Changing a nanobody against a flavin reductase like domain-containing protein

The target is a flavin reductase like domain-containing protein: MKEISWDEALEWGSPYPYVLAVTVDKDGRPNAIGLAWWTFCSWEPKMLAISVGRERYSHECLEACGEFVLCFPSEEQKEGAWLCGTKSGRKIDKFKEGGFKAVPSKKVTPPIIEGSTVAFECKVVNKVETGDHTLFIGEIVAIHGTPERLKHLYSIHYRKLVSIDCRGNYKYNL

The starting nanobody, numbered sequentially rather than by an antibody scheme: DVQLVESGGGLVQPGGSLRLSCAASESTFSKYIAAWYRQGPGEQRELVAVIYNGGITAYADSVKGRFTISRDNAKNMVYLLMSNLRPEDTAVYYCNRVFKDPWGQGTQVTVSS

Predicted complex (target, then binder):
């Protein structure tokens, strides 16, 4: 074992499931942020958490809206998904520039990105400041999937996206 | 505080078209996410189409490709162009802000051969 940097640890501990958090801004415009810092955090009620930097436009959207849709992008969406993690929604309409099509949500205001492998409609029920991020905790209120699109995108420390098929054959199928 | 007046409903044969209109009493309506809902006989109100600010639209699967939502913010109007109507589209149609009260009286659409 040797001492390593923060960046080395995040890269060597990859991949991380990559997601798009879809919100609406204060003016009612859809926006999306690409992130890998999220987790499921409760079974009953079903909850998950996303960690969003306080400087990001999506942070303002989450504070104002209190709702989001967590979309698991399929590999066909790789360019739009990458754009959402690298560009600011303050200057561009990331939903349009990402080439996404909208599907209506059942329980929340933000749209679902059509073609996501999985989508969770979430209502924010709590938040915690975590250094330069806020951890937004969302109760899952609806669950969607696209059975024909199961090649989900994963992040290698925000340097690359790779796809993994949950039904694929891998070296260690234990 | 916001009064919503739906209009443009009527009796139409299958395959026909109608354009529904929604007039809002306040100029601030143009800042809301607008939607059309419908309620068939003995059914719950269901979302049909949504228009977000900036022009993104979303449609229920049952109407995708046949219905078009649009808005004219200068006139505080929201529209639903319905094409290739089917008997299953028979309902009272309502416009509203997403997940908000109050509701208007709605406009009846009846598709009958």
């Amino acid at each position: 074992m040797k001492e390593i940097s923060w960046d080395e640890a995040l890269e060597w501990g990859s991949p991380y499931p990559y997601v798009l958090a879809v919100t609406v801004d204060k003016d009612g415009r859809p926006n999306a942020i690409g992130l890998a810092w999220w987790t499921f955090c409760s079974w009953e009620p079903k909850m998950l958490a996303i960690s969003v930097g306080r400087e990001r436009y999506s942070h303002e959207c989450l504070e104002a809206c209190g709702e989001f849709v967590l979309c698991f992008p399929s590999e066909e969406q790789k360019e739009g998904a990458w754009l959402c993690g690298t560009k600011s929604g303050r200057k561009i309409d990331k939903f349009k520039e990402g080439g996404f099509k909208a599907v209506p949500s059942k329980k929340v205001t933000p749209p679902i990105i059509e073609g996501s492998t999985v989508a969770f409609e979430c209502k924010v029920v709590n938040k915690v400041e975590t250094g330069d991020h806020t951890l937004f905790i969302g109760e899952i209120v609806a669950i969607h999937g696209t059975p024909e699109r199961l090649k989900h995108l994963y992040s290698i420390h925000y340097r690359k996206l790779v796809s993994i098929d949950c039904r694929g054959n891998y070296k260690y199928n234990l | 505080d916001v009064q919503l007046v739906e209009s443009g409903g009527g009796l139409v044969q299958p395959g026909g078209s109608l354009r529904l209109s929604c007039a809002a009493s306040e100029s601030t309506f143009s800042k809301y996410i607008a939607a059309w809902y419908r309620q068939g006989p003995g059914e719950q109100r269901e979302l049909v189409a949504v228009i977000y600010n900036g022009g993104i639209t979303a449609y229920a699967d049952s109407v995708k490709g046949r219905f078009t939502i649009s808005r004219d913010n200068a006139k505080n109007m929201v529209y639903l162009l319905m094409s290739n109507l089917r008997p299953e589209d028979t309902a009272v149609y309502y416009c509203n802000r997403v997940f908000k009260d109050p509701w208007g009286q709605g406009t009846q659409v009846t598709v009958s051969s």

All structures and shifts in binding described here are computed predictions, not measurements.

1. The first step makes N53L, A58S and F99V in the binder. N53 hydrogen bonds to the backbone of target D27 and G28, A58 rests against target A102, V103 and P104, and F99 lies along target K106, K107 and V108. The variant scores far below the starting design. It has no reliable pose, so the cause is uncertain, though leucine cannot supply asparagine's side-chain hydrogen bonds.

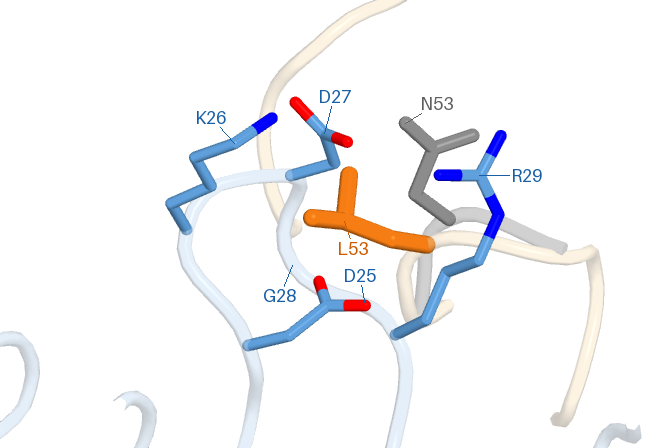
N53L overlaid on the earlier pose near target D27, G28 and R29, with the old side chain gray, the new one orange and target residues blue. Each close-up shows one of several predicted models, with close polar atoms joined by dashes; a bond that most other predictions lack is treated as absent in the text.

2. I56L alters a CDR2 residue touching target P30, F95 and K96, while F99H replaces the CDR3 ring beside target K106 to V108. Predicted binding is improved, and this becomes the incumbent. L56 keeps P30 and F95 but trades K96 for A102, and binder G54 loses its backbone hydrogen bond to K96. H99 contacts target K107 and V108 and hydrogen bonds to the V108 backbone. A polar ring plausibly suits this loop's accessible backbone, although either change could account for the gain.

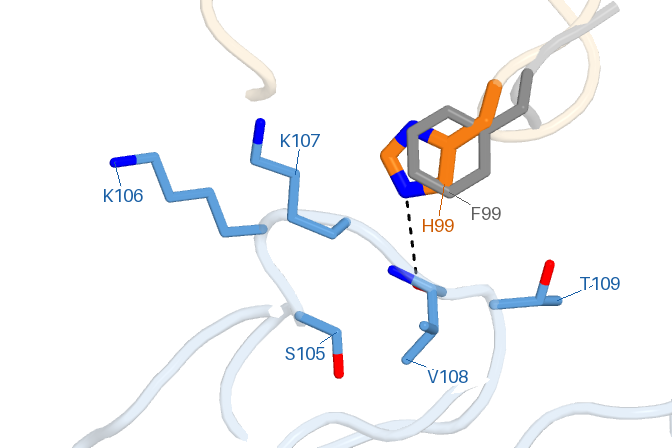
F99H beside target K106, K107 and V108.

3. Next come I33V, G54F and L56W. I33 touches target V24 and G28, G54 grazes target R29, and L56 sits against target P30, F95 and A102. The combination is computed to be strongly unfavorable. No dependable complex emerges, perhaps because two large aromatic groups crowd CDR2 against the target.

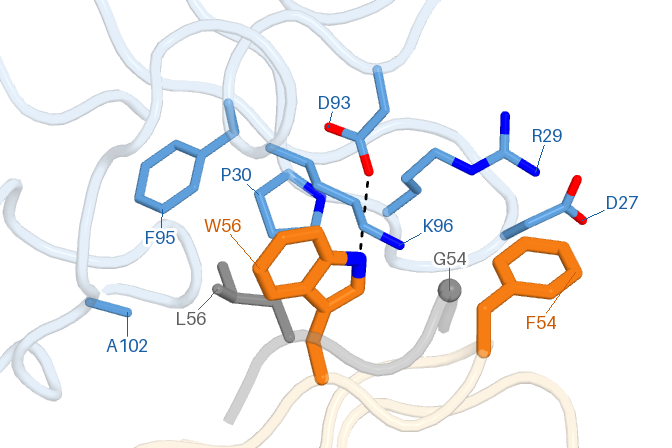
L56W and G54F with target R29, P30, F95 and A102.

4. I33Q, A58N and Y59V are tried together. I33 meets target V24 and G28, A58 lies against target A102 to P104, and Y59 only brushes that stretch. Predicted binding is greatly reduced, and the binder cannot be placed with confidence. Putting amides at two nonpolar contacts may cost hydration without providing hydrogen bond partners in return.

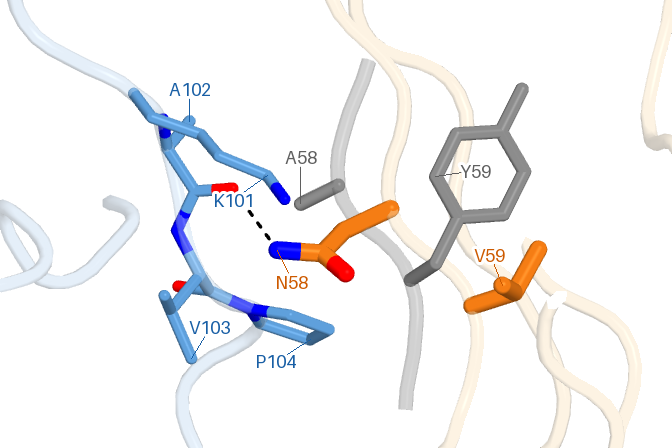
A58N and Y59V near target A102, V103 and P104.

5. This step pairs L56F with A58N, changing the leucine beside target P30 and F95 and the alanine beside target A102 to P104. It scores far below the incumbent. There is no trustworthy pose to inspect, but both old residues touch target A102, so enlarging them together may overfill a shared space.

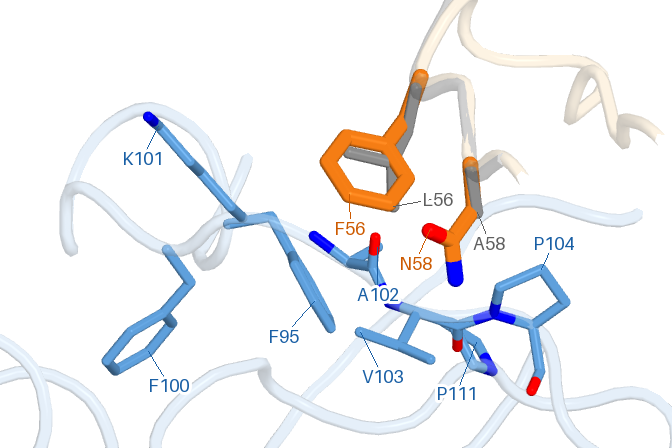
L56F and A58N overlaid on the earlier pose, with target F95, A102 and P104.

6. A58S adds a hydroxyl next to target A102 to P104, and H99V removes the ring that hydrogen bonds to target V108. The pair is computed to be highly unfavorable, with the binding geometry left uncertain. Valine has neither the reach nor the flat face of histidine or phenylalanine, and serine may fit a nonpolar contact poorly. Step 1 has the same two residues, so their effects remain entangled.

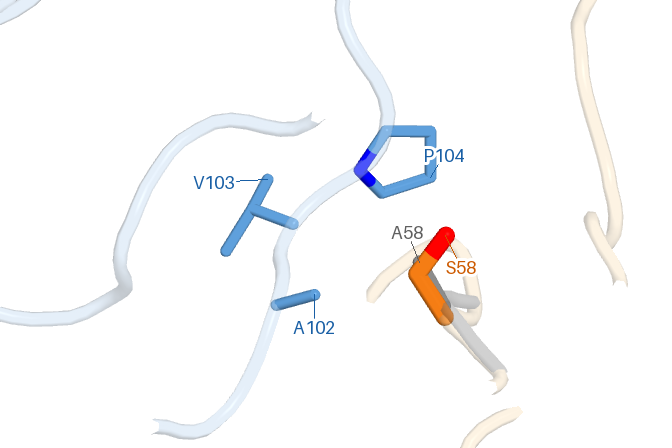
A58S beside target A102, V103 and P104.

7. The changes are Y32A, Y52E and N53G. Y32 has no persistent target contact. Y52 lies against target V24, P30 and P111 and hydrogen bonds to the T109 backbone, while N53 holds the target's D27 to R29 turn. Predicted binding is sharply reduced, and no reliable pose results. A carboxylate is probably a poor partner for valine and prolines, and glycine may loosen CDR2.

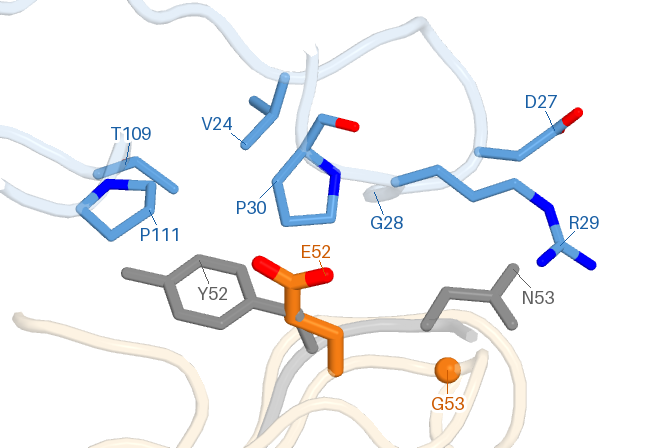
Y52E and N53G overlaid on the earlier pose, with target V24, D27, P30 and T109.

8. Y52M replaces the tyrosine bonded to target T109, and H99F restores the original ring beside target K107 and V108. The result scores far below the incumbent and lacks a convincing pose. Since F99 is compatible with the starting interface, Y52M is the likelier cause: methionine is hydrophobic but offers neither a rigid ring nor a hydroxyl.

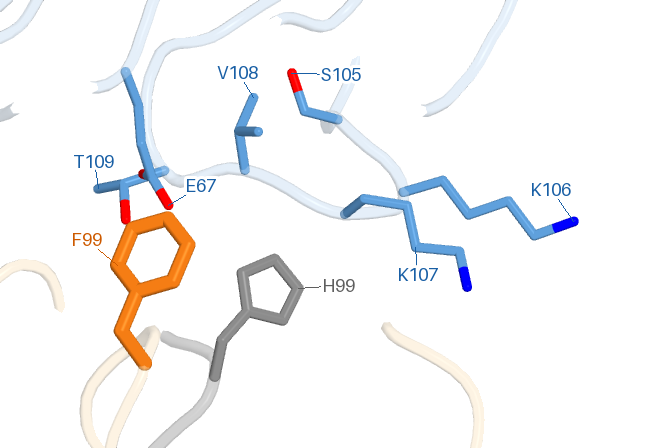
H99F overlaid on the earlier pose along target S105 to T109.

9. This step combines T28S, I33V and D101E. Of these binder residues only I33 steadily touches the target, at V24 and G28. The set is computed to be favorable, and all three changes carry forward. V33 keeps target G28 and meets T109 in place of V24. The smaller branched side chain may fit more comfortably, but indirect effects from S28 and E101, which still make no steady contact, cannot be excluded.

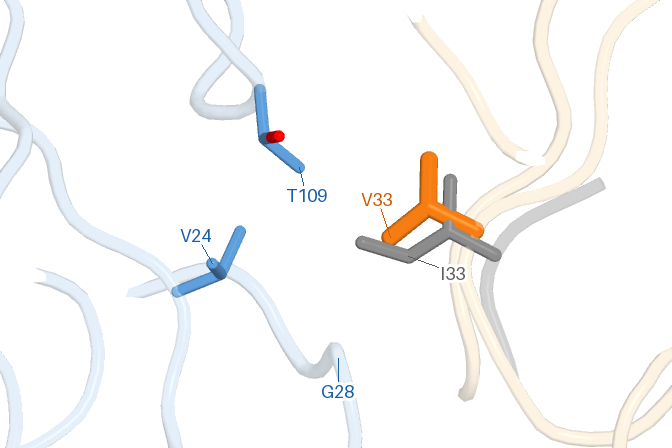
I33V with target V24, G28 and T109.

10. S30T and A34M alter CDR1 residues with no lasting target contact, while V98I enlarges a CDR3 residue touching target T109. The variant scores above the incumbent and replaces it. I98 still touches T109, and binder T30 and M34 gain no steady partners, so their contacts do not explain the improvement. Closer packing or better loop support is possible.

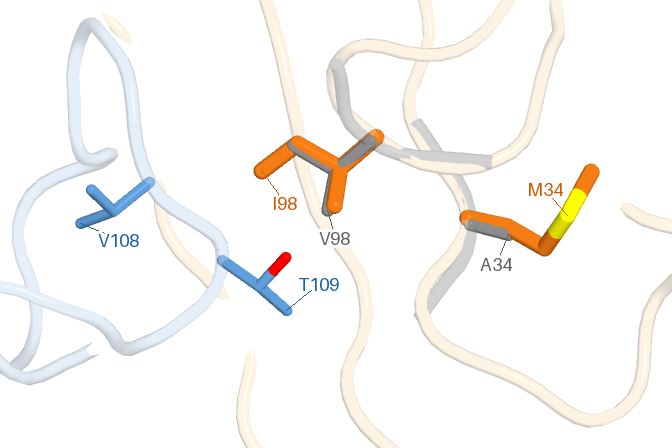
V98I and A34M, shown with target V108 and T109.

11. Y32Q, Y52L and N53S follow. In the current incumbent Y32 leans on target D27 and G28, the residues to which N53 hydrogen bonds, and Y52 still covers target V24, P30 and P111. Predicted binding is much reduced, with no well-defined complex. Leucine cannot reproduce tyrosine's hydrogen bond, and the other changes may weaken the hold on the D27 turn.

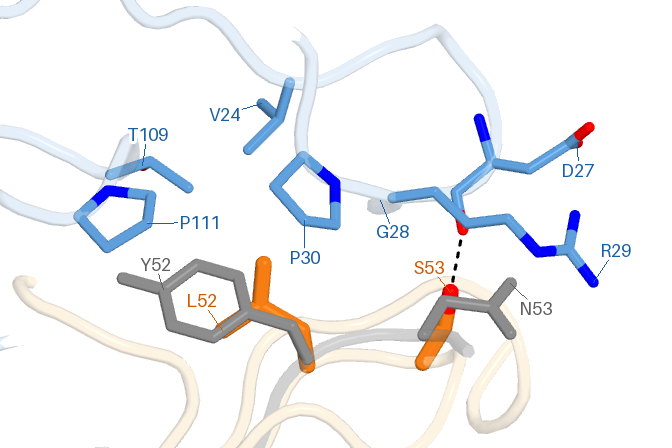
Y52L and N53S among target V24, D27, P30 and P111.

12. V33Q and I98F enlarge two binder residues that contact target T109, with V33 also touching target G28. This scores below the incumbent. Both new residues keep T109, binder Y52 now rests against it too, and Q33 hydrogen bonds to the G28 backbone. However, G28 loses its contact with binder Y32 and its backbone hydrogen bond with binder N53. The extra bulk seems to buy new interactions at the expense of established ones.

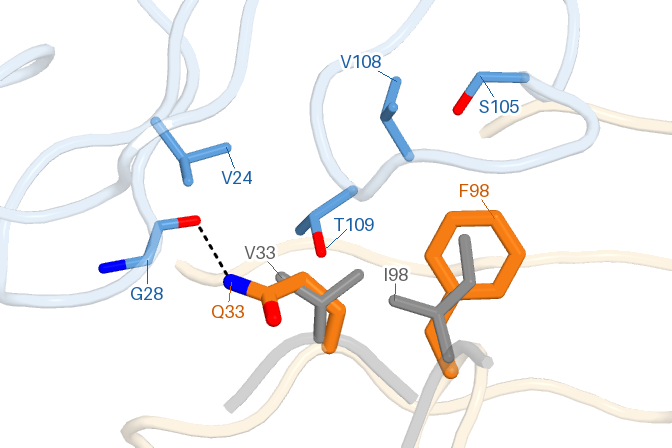
V33Q and I98F with target G28, V108 and T109.

13. Here the changes are Y32K, Y52G and I98T. Their old partners on the target are D27 and G28 for Y32, the V24, P30 and P111 patch plus T109 for Y52, and T109 for I98. The trio is computed to be very unfavorable, and its placement is unreliable. Removing the whole side chain at 52 probably leaves a gap that any attraction between lysine and D27 cannot offset.

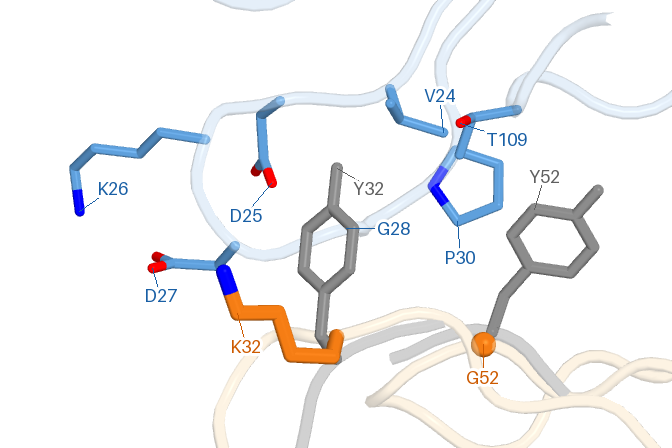
Y52G and Y32K overlaid on the earlier pose near target V24, D27 and P30.

14. Y32R and V33F change the CDR1 residues touching target G28, and Y52H puts a smaller ring where tyrosine reaches the target's T109 backbone. Predicted binding is heavily reduced. Without a credible pose the reason is a guess, but histidine may be too short and polar for this patch, while phenylalanine may crowd position 33.

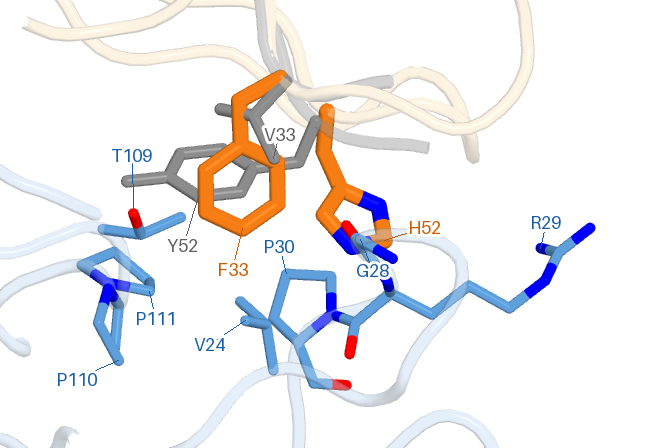
Y52H and V33F overlaid on the earlier pose, with target V24, G28, P30 and T109.

15. T30S, N53T and H99F are made together. Binder T30 has no steady contact, N53 bonds to target D27 and G28, and H99 by now bonds to the backbone of both target S105 and V108. The variant scores below the incumbent. F99 keeps the contacts with K106 to V108 but loses those hydrogen bonds. T53 bonds to the backbone of D27, G28 and R29, while binder Y32 leaves that turn. Binder K31 gains a salt bridge to D27, and Y52 adds packing against target T109. The lost histidine bonds and Y32 contacts plausibly outweigh these gains, though no change is isolated.

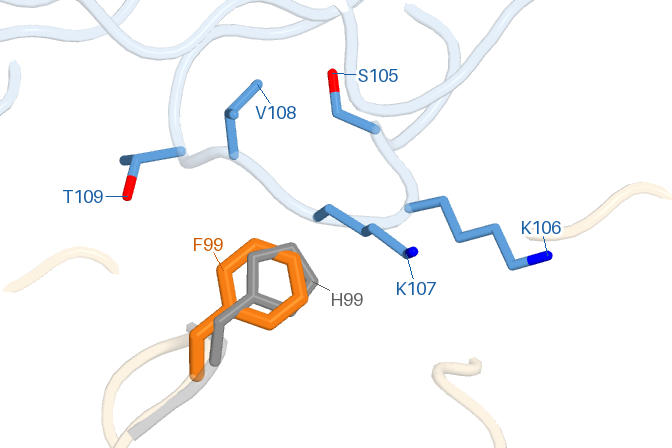
H99F beside target S105, K106, K107 and V108.

16. This step tries Y32W, Y52T and G54D. Y32 borders target D27 and G28, Y52 spans target V24, P30 and P111, and G54 is in light contact with target R29. The changes are computed to be strongly unfavorable, yielding no settled pose. Threonine keeps a hydroxyl, but probably holds it too close to the main chain to reach target T109.

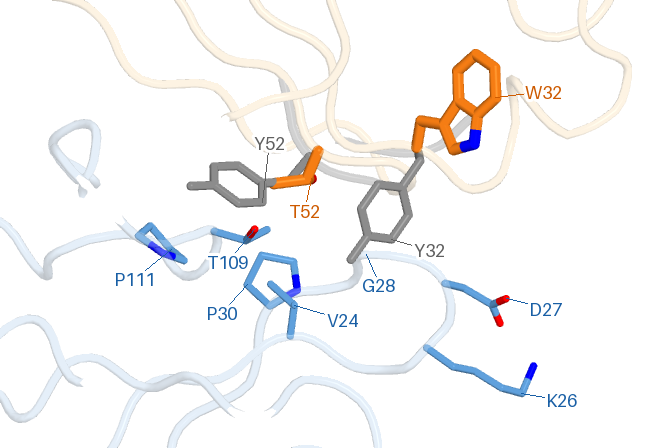
Y52T and Y32W overlaid on the earlier pose near target D27, P30, T109 and P111.

17. Y32K, Y52S and Y59R replace three binder tyrosines: one against target D27 and G28, one bonded to target T109, and one skimming target A102 and P104. Predicted binding is greatly reduced, and no new contacts can be assigned reliably. Losing the ring at 52 is again a likely contributor, since serine can cover little of the nonpolar patch.

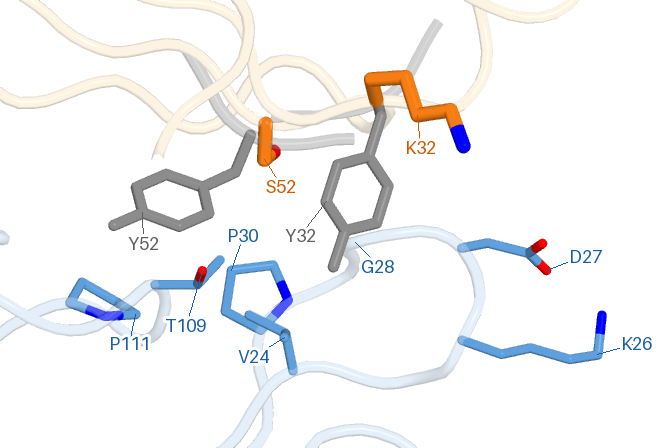
Y52S and Y32K overlaid on the earlier pose, with target V24, D27, P30 and T109.

The best design is the incumbent from step 10, which carries T28S, S30T, I33V, A34M, I56L, V98I, F99H and D101E and scores far above the start.

Its sequence is: DVQLVESGGGLVQPGGSLRLSCAASESSFTKYVMAWYRQGPGEQRELVAVIYNGGLTAYADSVKGRFTISRDNAKNMVYLLMSNLRPEDTAVYYCNRIHKEPWGQGTQVTVSS

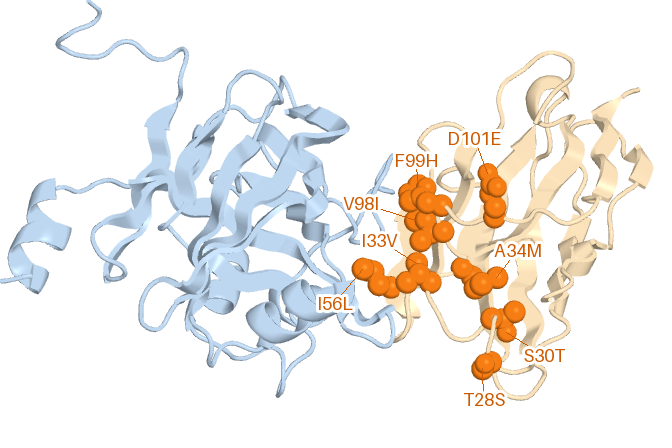
The final complex, with the target pale blue, the binder pale orange and side chains that differ from the start as orange spheres.

The predictions favor a binder that combines compact nonpolar contacts with hydrogen bonds to the target's backbone. In CDR2 that means tyrosine at 52, covering target V24, P30 and P111 while bonding to T109, and asparagine at 53 for the D27 to R29 turn. Leucine at 56 suits target P30, F95 and A102, and alanine at 58 fits against A102 to P104. In CDR3 they favor isoleucine at 98 against target T109 and histidine at 99 for the S105 and V108 backbone. Binder Y32 and a small V33 flank target G28, binder L47 and V50 meet target P104, and binder K64 forms a salt bridge with target E114.

The predictions argue against replacing Y52 or N53, adding bulk at 33, 54 or 56, making 58 polar, or putting valine at 99. Every variant lacking Y52 scores far below its incumbent. All of these changes come in combinations, however, so each single-position preference remains an inference.